# Nanobody Substitutions Against a Putative Redox Protein from *Desulfomonile tiedjei*

The target is a putative redox protein, a regulator of disulfide bond formation, from *Desulfomonile tiedjei*.

Target sequence: MDKAGLTALKPKRVIDARWTPCPGPLLEAKDGIGHLKEGDVLEIRSHDPGAPGDISAWARKTGHEFLGFITSQGCDRIFIRKKNHL

Starting nanobody, the first parent sequence: QVQLQESGGGTVQPGGSLKLSCSAAPEISSNIAYAGWFRQAPGQEREFVAGIHVKLDFIYYADSVKGRFTISRDNAMNAVYLQMNSVKAEDTAVYYCAARVRLPLDEYGVSPPYWGQGTQVTVSS

Backbone model:
Amino acid sequence: MDKAGLTALKPKRVIDARWTPCPGPLLEAKDGIGHLKEGDVLEIRSHDPGAPGDISAWARKTGHEFLGFITSQGCDRIFIRKKNHL
Amino acid sequence: QVQLQESGGGTVQPGGSLKLSCSAAPEISSNIAYAGWFRQAPGQEREFVAGIHVKLDFIYYADSVKGRFTISRDNAMNAVYLQMNSVKAEDTAVYYCAARVRLPLDEYGVSPPYWGQGTQVTVSS
């Protein structure tokens, strides 16, 4: 998804994980996605440069959709869509 | 606003021990998803010390405190602790407790962290 598409998203949940280093942002993604319904979007905010890659790999392995990330206002905004695992 | 209170700060000699506590207000304690300790020395940025993710039962530390500090919690998350052992002069700082609280299942929005007011730890040289 391009930057314009990502900016237009309306996340069901936004978790500010900028206050924690790795693996904090990934842990927050695992916790947050479990509380969402299929199609809901989770946004994780992070300063850790490893977080987009870690979250992308986790989403692929667990069957969630990694939509992308954008760098804005000194942080990464990482977007995942909840998918049912089947 | 502030729903976390640190306690247990004070003066300690190098090589000594001190235990910090962070008590959570009742309205947030049952919903804490992640809690941690941070510190800030004069003229420095706030730095991460230790964290615990409650649901995943995952604990991690900054490299500078590994083997010396231990984060723990009570089972109901009414309190989070930081046991500081083998303290050094560089451990002198204001220590802050922080926690992210989970929103109710059908509510959506931002899930920000809460911060305590801080407690001073001074390692006397």
């Amino acid at each position: 998804m391009d930057k314009a598409g990502l900016t237009a998203l309306k996340p069901k949940r936004v978790i500010d994980a900028r206050w924690t280093p790795c693996p904090g942002p990934l842990l927050e993604a695992k916790d947050g996605i479990g509380h969402l319904k299929e199609g809901d979007v989770l946004e994780i905010r992070s300063h850790d440069p490893g977080a987009p890659g870690d979250i992308s790999a986790w989403a692929r392995k667990t069957g969630h959709e990694f939509l992308g990330f954008i760098t804005s206002q000194g942080c990464d905004r990482i977007f995942i869509r909840k998918k049912n695992h089947l | 606003q502030v729903q976390l209170q640190e306690s247990g700060g004070g003066t300690v000699q190098p090589g000594g021990s001190l235990k910090l506590s962070c008590s959570a207000a009742p309205e947030i304690s049952s919903n804490i998803a992640y809690a941690g300790w941070f510190r800030q020395a004069p003229g420095q940025e706030r730095e991460f010390v230790a964290g615990i993710h409650v649901k995943l039962d995952f604990i991690y530390y900054a490299d500078s405190v590994k083997g010396r500090f231990t984060i723990s919690r009570d089972n109901a998350m009414n309190a989070v602790y930081l046991q500081m052992n083998s303290v050094k002069a560089e451990d002198t700082a204001v220590y802050y407790c922080a926690a992210r609280v989970r929103l109710p299942l059908d509510e959506y929005g931002v899930s920000p962290p809460y911060w305590g007011q801080g407690t001073q730890v001074t390692v006397s040289s």

Every structure and every binding effect described here is computed, not observed in an experiment; residues are numbered straight along each chain.

1. Does the P to I at position 113 variant hold on to the target more tightly? Seemingly yes; the model predicts a plain gain, and the substitution is carried forward into the parent sequence. Position 113 lies in CDR3, where the binder's P113 rests against the target's W19. I113 keeps that contact and adds one with the target's D16. Nearby, the binder's R100 now reaches W19 as well, although L103 and L105 give up their contacts with the target's R13 and H35. A likely reason is that isoleucine offers the large aromatic W19 a more flexible nonpolar surface than proline does.

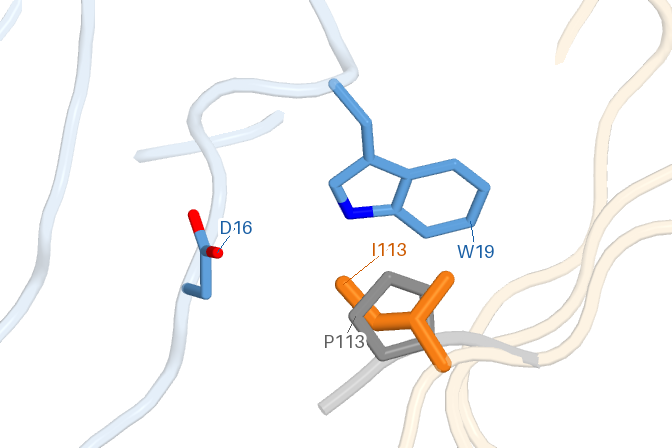
Close-up of P to I at position 113, with the old side chain in gray, the new one in orange and the target's D16 and W19 in blue. Each close-up shows one of several predicted models, with close polar atoms joined by dashes; the text counts only contacts that most of the models share.

2. Should G to V at position 109 be considered a gain-of-binding variant? No, it is predicted to lose binding, so the parent sequence keeps G109. This CDR3 residue pairs backbone to backbone with the target's V14, and V109 still does so. The changes appear around it: the binder's Y60 loses the target's P21, I113 loses D16, and R102 loses a backbone hydrogen bond to R13. New contacts from the binder's Y34 and Y108 do not make up for this. Perhaps the added bulk, where glycine has no side chain, unsettles the neighboring residues.

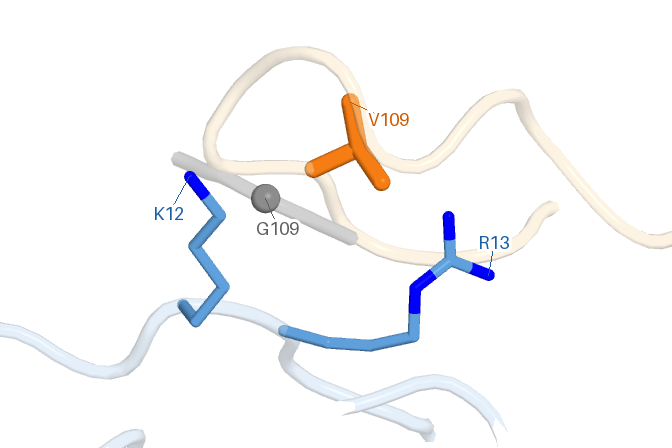
Close-up of G to V at position 109, with the target's K12 and R13.

3. Please excuse the basic question, but what does the candidate joining A to W at position 33 with L to F at position 103 do to affinity for the target? It is predicted to reduce it by a large margin, and neither substitution is kept. In the parent sequence, A33 in CDR1 only just meets the target's D31, and L103 in CDR3 only just meets the target's R13. With both aromatics in place, the model finds no placement it can trust, so there are no new contacts to read. Both side chains grow considerably, and crowding is a reasonable suspicion, but the pair cannot show which one matters more.

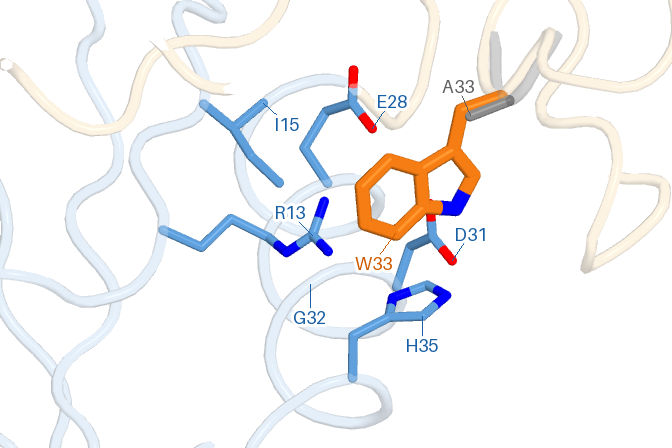
Close-up of A to W at position 33, the variant laid onto the earlier design's pose, with the target's R13, I15, E28, D31, G32 and H35.

4. Is the variant with Y to R at position 34 and Y to R at position 60 a stronger binder? No, it is predicted to be a much weaker one, and the parent sequence stays as it was. Y34, in CDR1, touches the target's W19, T20 and E28. Y60, in CDR2, lies against the target's P21, P23 and L27, and its side chain hydrogen-bonds to the backbone of G24. Once both are arginine, no dependable pose emerges. Exchanging an aromatic ring for a charged chain beside two prolines and a leucine plausibly costs nonpolar contact at position 60, but the two effects cannot be separated here.

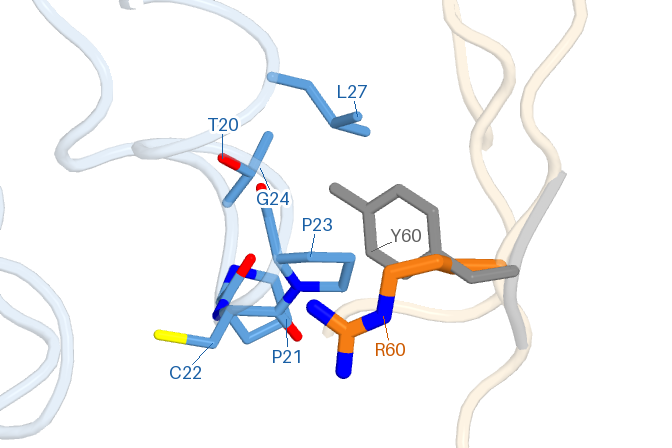
Close-up of Y to R at position 60, the variant laid onto the earlier design's pose, with the target's T20, P21, C22, P23, G24 and L27.

5. Say we engineered Y to S at position 34 and L to P at position 105 into the binder. Gain, loss, or no real change in binding? A gain, by the model's estimate, and both substitutions enter the parent sequence. In CDR1, S34 still touches the target's W19, lets go of T20, and forms a hydrogen bond to E28. In CDR3, position 105 stays at the margin, near the target's K12 and R13, before and after. Elsewhere, the binder's L103 and P104 regain R13, while W115 loses W19. A small polar residue suits the acidic E28, which may help, but the credit cannot be divided between the two.

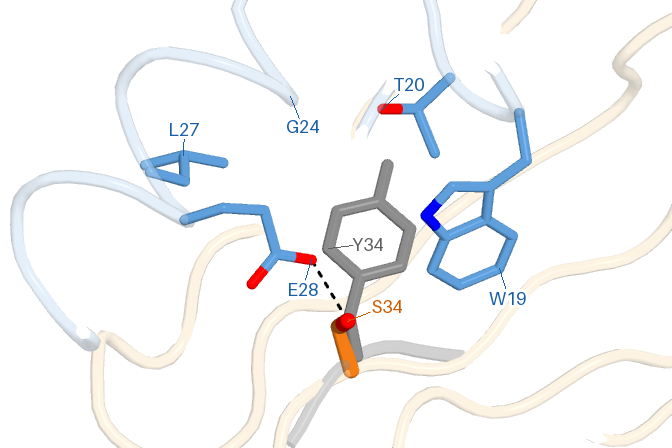
Close-up of Y to S at position 34, with the target's W19, T20, G24, L27 and E28.

6. Does the Y to P at position 108 variant hold on to the target more tightly? Seemingly not; its predicted grip stays similar, and the parent sequence keeps Y108. This CDR3 tyrosine leans on the target's P11 and K12, whereas P108 reaches only K12. Two other contacts disappear as well: the binder's Y60 leaves the target's T20, and D106 loses its backbone hydrogen bond to K12. Since the predicted strength hardly moves, these contacts probably contribute little, and a compact nonpolar residue seems to serve here about as well as an aromatic one.

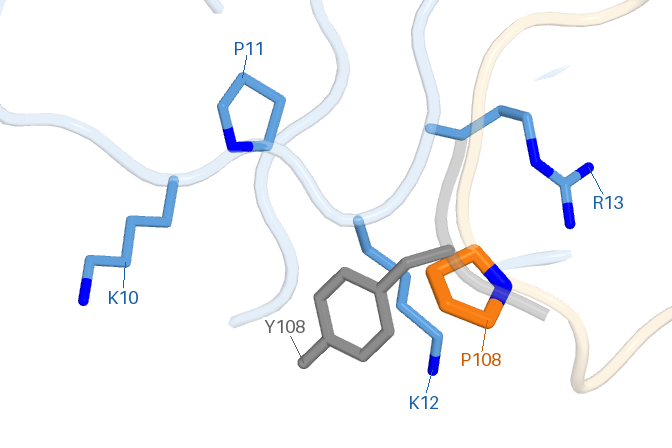
Close-up of Y to P at position 108, with the target's K10, P11, K12 and R13.

7. Should I to A at position 113 be considered a gain-of-binding variant? No, it is expected to lose binding, and I113 remains in the parent sequence. That CDR3 isoleucine lies against the target's D16 and W19. A113 no longer reaches D16 and has only a marginal touch on W19. No other contact changes, which makes this a fairly clean comparison. The likely reason is size: alanine is nonpolar too, but it has much less surface to offer the target's tryptophan.

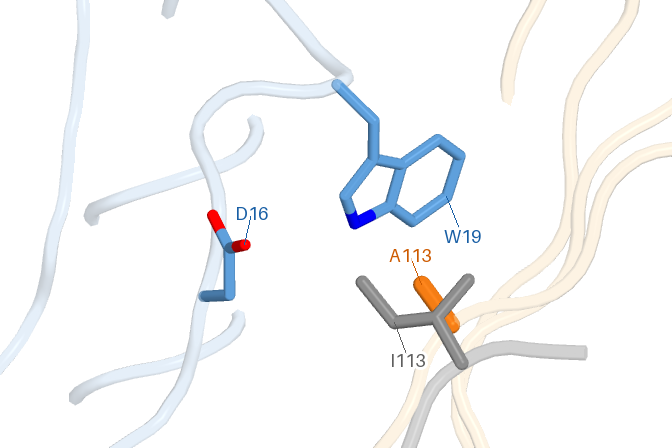
Close-up of I to A at position 113, with the target's D16 and W19.

8. Please excuse the basic question, but what does combining S to Q at position 34 with R to E at position 102 do to affinity for the target? The prediction is that it reduces it, so the parent sequence is unchanged. Q34, in CDR1, keeps both of S34's interactions, the contact with the target's W19 and the hydrogen bond to E28. In CDR3, R102 forms a salt bridge with the target's D31 and touches H35; E102 instead places a negative charge near the negative D31. That repulsion is the likelier cause, though a paired candidate cannot prove it.

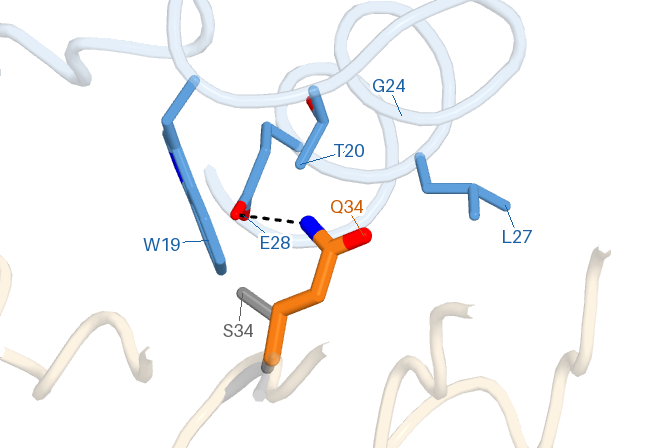
Close-up of S to Q at position 34, with the target's W19, T20, G24, L27 and E28.

9. Is the I to Y at position 113 variant a stronger binder? No, it is predicted to bind about as well, and I113 is retained. The contacts do change in kind. I113 lies against the target's D16 and W19, while the side chain of Y113 hydrogen-bonds to the backbone of D16. The binder's W115 now meets W19 and H53 hydrogen-bonds to E28, but S34 and A98 both lose W19, and Y60 loses P21. The new polar interactions perhaps offset the lost nonpolar contact.

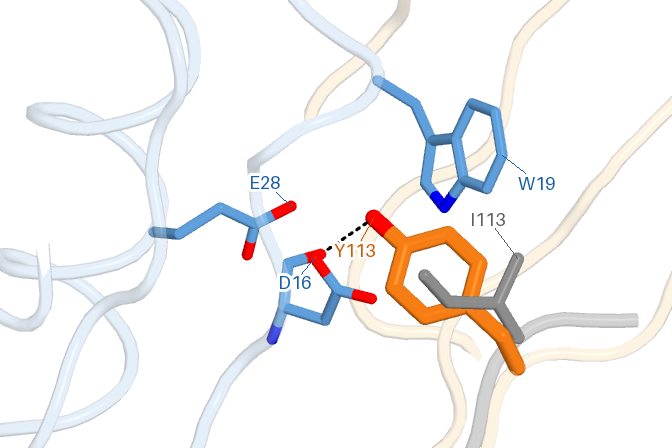
Close-up of I to Y at position 113, with the target's D16, W19 and E28.

10. Say we engineered F to W at position 58 into the binder. Gain, loss, or no real change in binding? A loss, according to the model, and F58 stays. This CDR2 residue sits against the target's P23 and L27, and W58 touches exactly the same two residues. No contact is gained or lost anywhere else. The contact picture therefore does not explain the result; one can only say that the larger aromatic ring seems less welcome here than phenylalanine.

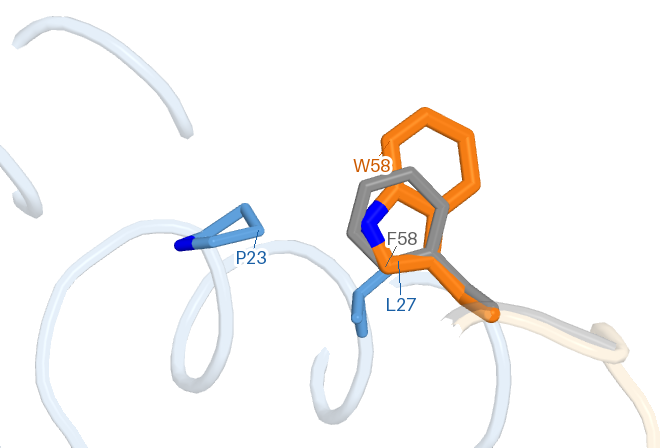
Close-up of F to W at position 58, with the target's P23 and L27.

11. Does the variant with L to W at position 103 and S to V at position 111 hold on to the target more tightly? Seemingly not; its predicted grip loosens, and the parent sequence keeps L103 and S111. Both positions are in CDR3. L103 rests on the target's R13, but W103 finds no lasting contact. V111 preserves the backbone pairing with the target's V14 and even adds a touch on I15. Meanwhile the binder's R102 loses H35, and the backbone hydrogen bonds from P104 to R13 and from D106 to K12 vanish. The tryptophan may be too bulky for its place, but the pair leaves that open.

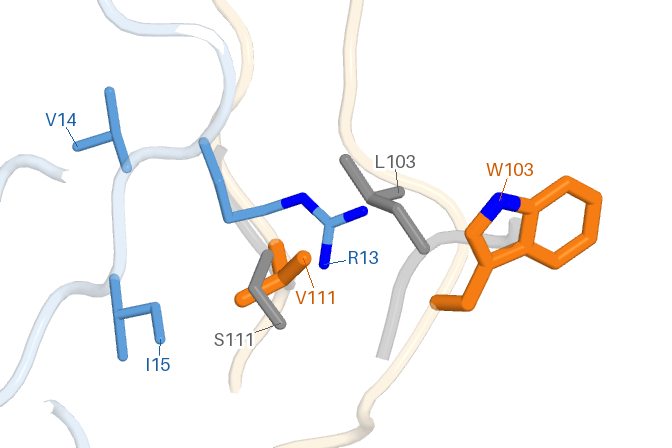
Close-up of S to V at position 111 and L to W at position 103, with the target's R13, V14 and I15.

12. Should S to R at position 34 together with G to I at position 109 be considered a gain-of-binding variant? No, a large loss of binding is predicted, and neither substitution is adopted. S34, in CDR1, touches the target's W19 and hydrogen-bonds to E28. G109, in CDR3, pairs through its backbone with the target's K12 and V14. For the double variant the model offers no pose worth trusting, so the fate of these interactions is unknown. The bulk of isoleucine at a glycine position is one plausible problem, but the two changes cannot be told apart.

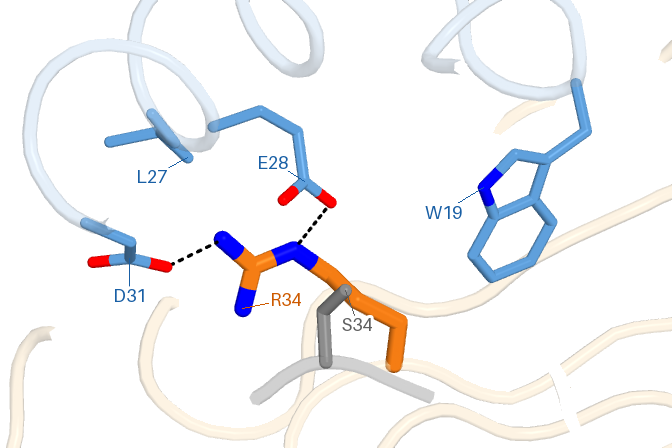
Close-up of S to R at position 34, with the target's W19, L27, E28 and D31.

13. Please excuse the basic question, but what does S to D at position 111 do to affinity for the target? It is predicted to raise it by a large margin, and D111 joins the parent sequence. S111, in CDR3, interacts only through backbone pairing with the target's V14. D111 retains that pairing and adds a salt bridge with the target's R13. Other contacts shift modestly: the binder's H53 trades D31 for E28, W115 meets W19, and S34 and Y60 lose W19 and T20. The natural inference is that a negative charge suits the positively charged R13.

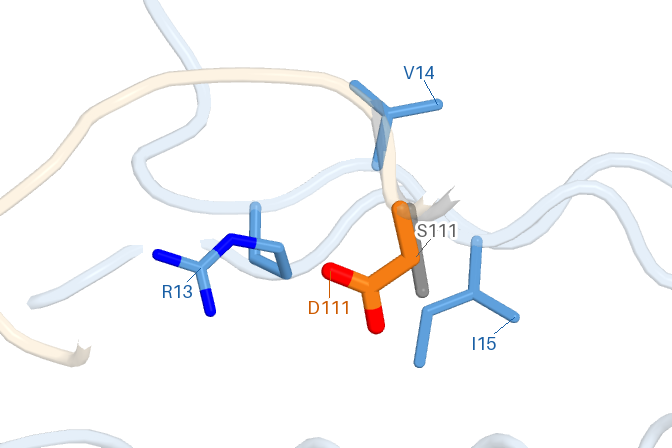
Close-up of S to D at position 111, with the target's R13, V14 and I15.

14. Is the variant with G to S at position 109 and D to K at position 111 a stronger binder? No, it is predicted to be far weaker, and the parent sequence keeps G109 and D111. In CDR3, S109 loses the backbone pairing with the target's K12 and V14, ending up only near V14. K111 has no lasting contact at all, so the salt bridge with R13 and the pairing with V14 are gone. The binder's R102 also releases the target's H35. Lysine carries the same charge as R13, which probably hurts, but the serine changes at the same time.

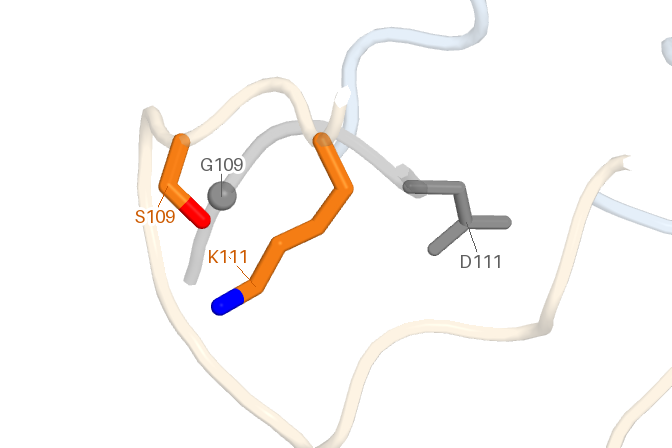
Close-up of D to K at position 111 and G to S at position 109, the old binder laid onto the new pose, with no target residue close enough to be drawn.

15. Say we engineered V to I at position 110 into the binder. Gain, loss, or no real change in binding? No real change is predicted, and V110 stays. This CDR3 valine rests on the target's V14, and I110 does the same, with no contact altered elsewhere. The two side chains are both nonpolar and differ only a little in size, so a similar result is unsurprising.

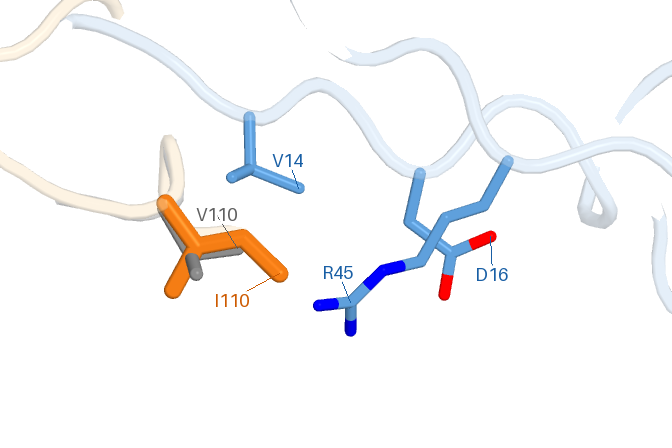
Close-up of V to I at position 110, with the target's V14, D16 and R45.

16. Does the P to H at position 105 variant hold on to the target more tightly? Seemingly not; its grip is predicted to loosen, and P105 is kept. In CDR3, P105 lies only at the fringe of the target's K12 and R13. H105 turns to the target's H35 instead, and the binder's S34 regains W19. Contacts are gained here and yet the predicted binding falls, so the contacts do not account for the loss.

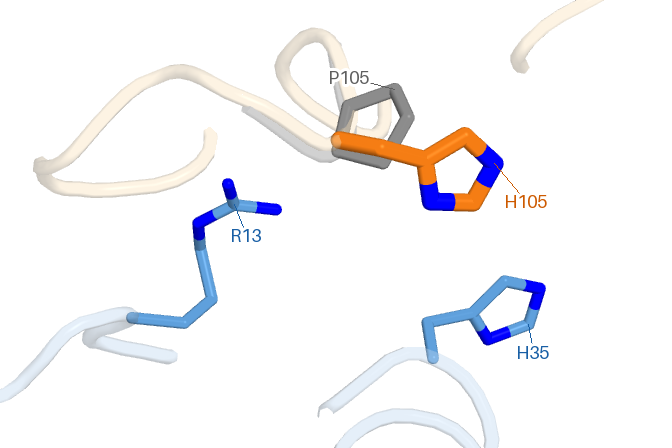
Close-up of P to H at position 105, with the target's R13 and H35.

17. Should H to L at position 53 combined with A to E at position 98 be considered a gain-of-binding variant? No, predicted binding is neutral, and the parent sequence is left alone. In CDR2, L53 touches the target's L27 and E28 just as H53 does. In CDR3, A98 rests on the target's W19, but E98 has no steady partner. The binder's L56 also loses K30, and R100 loses its contacts with W19 and E28. Either these losses matter little or one substitution offsets the other; the pair cannot say which.

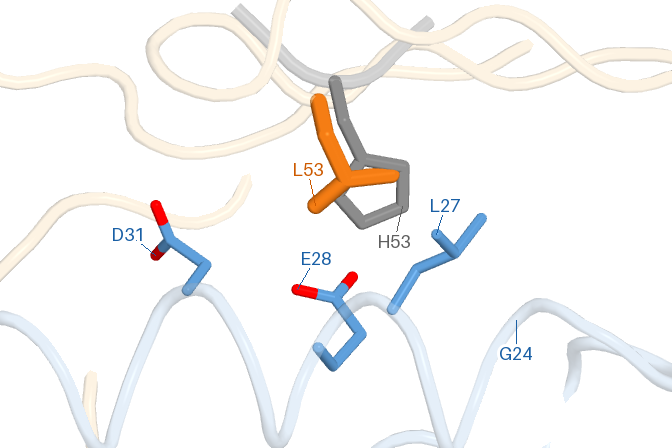
Close-up of H to L at position 53, with the target's G24, L27, E28 and D31.

18. Please excuse the basic question, but what does Y to R at position 60, on its own, do to affinity for the target? It is predicted to reduce it, and Y60 stays in the parent sequence. This CDR2 tyrosine lies against the target's P21, P23 and L27. R60 keeps only P23 and gains a hydrogen bond to T20. A charged chain probably suits this largely nonpolar patch less well than an aromatic ring, and the single new polar interaction does not appear to compensate.

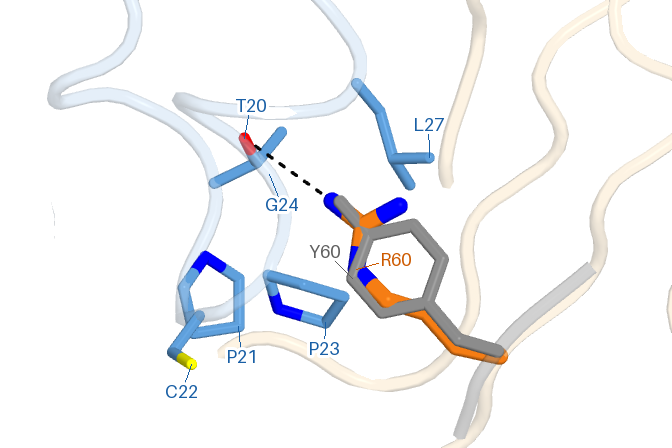
Close-up of Y to R at position 60, with the target's T20, P21, C22, P23, G24 and L27.

The best design overall is the parent sequence as it stands after S to D at position 111. It carries I113, S34, P105 and D111, and is predicted to bind far better than the starting nanobody.

Final sequence: QVQLQESGGGTVQPGGSLKLSCSAAPEISSNIASAGWFRQAPGQEREFVAGIHVKLDFIYYADSVKGRFTISRDNAMNAVYLQMNSVKAEDTAVYYCAARVRLPPDEYGVDPIYWGQGTQVTVSS

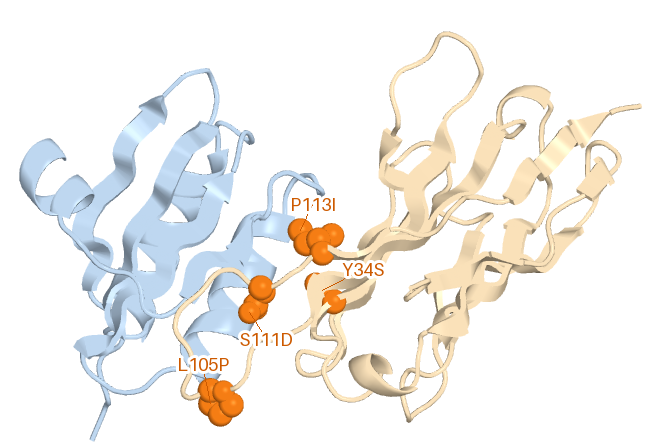
The whole final complex, with the target in pale blue, the binder in pale orange and the side chains that differ from the start shown as orange spheres.

What does this target want from a binder? The clearest preference in the predictions is for an acidic residue at position 111, facing the target's R13. Lysine there appears only in a pair that loses heavily, and valine only in a losing pair. At position 109 the predictions favor glycine: valine alone weakens binding, and isoleucine and serine both occur in pairs that fail badly.

Position 113, beside the target's W19 and D16, wants a side chain of some size. Isoleucine and tyrosine come out about equal, while alanine and proline do worse. In CDR2, an aromatic side chain suits position 60, against P21, P23 and L27, and arginine is best avoided; phenylalanine is favored over tryptophan at position 58.

Other lessons are less certain. Serine at position 34 and proline at position 105 arrive together, so their shares are unknown, though histidine at 105 looks unfavorable. Arginine at 102 fits the acidic D31, and glutamate there is a poor prospect, though it was tried only alongside another change. Large aromatics at position 103 appear only in losing pairs. Positions 108 and 110 seem tolerant of the nonpolar replacements tried. Overall, the predictions favor matching opposite charges, keeping nonpolar surface near W19 and the prolines, and not adding bulk at G109.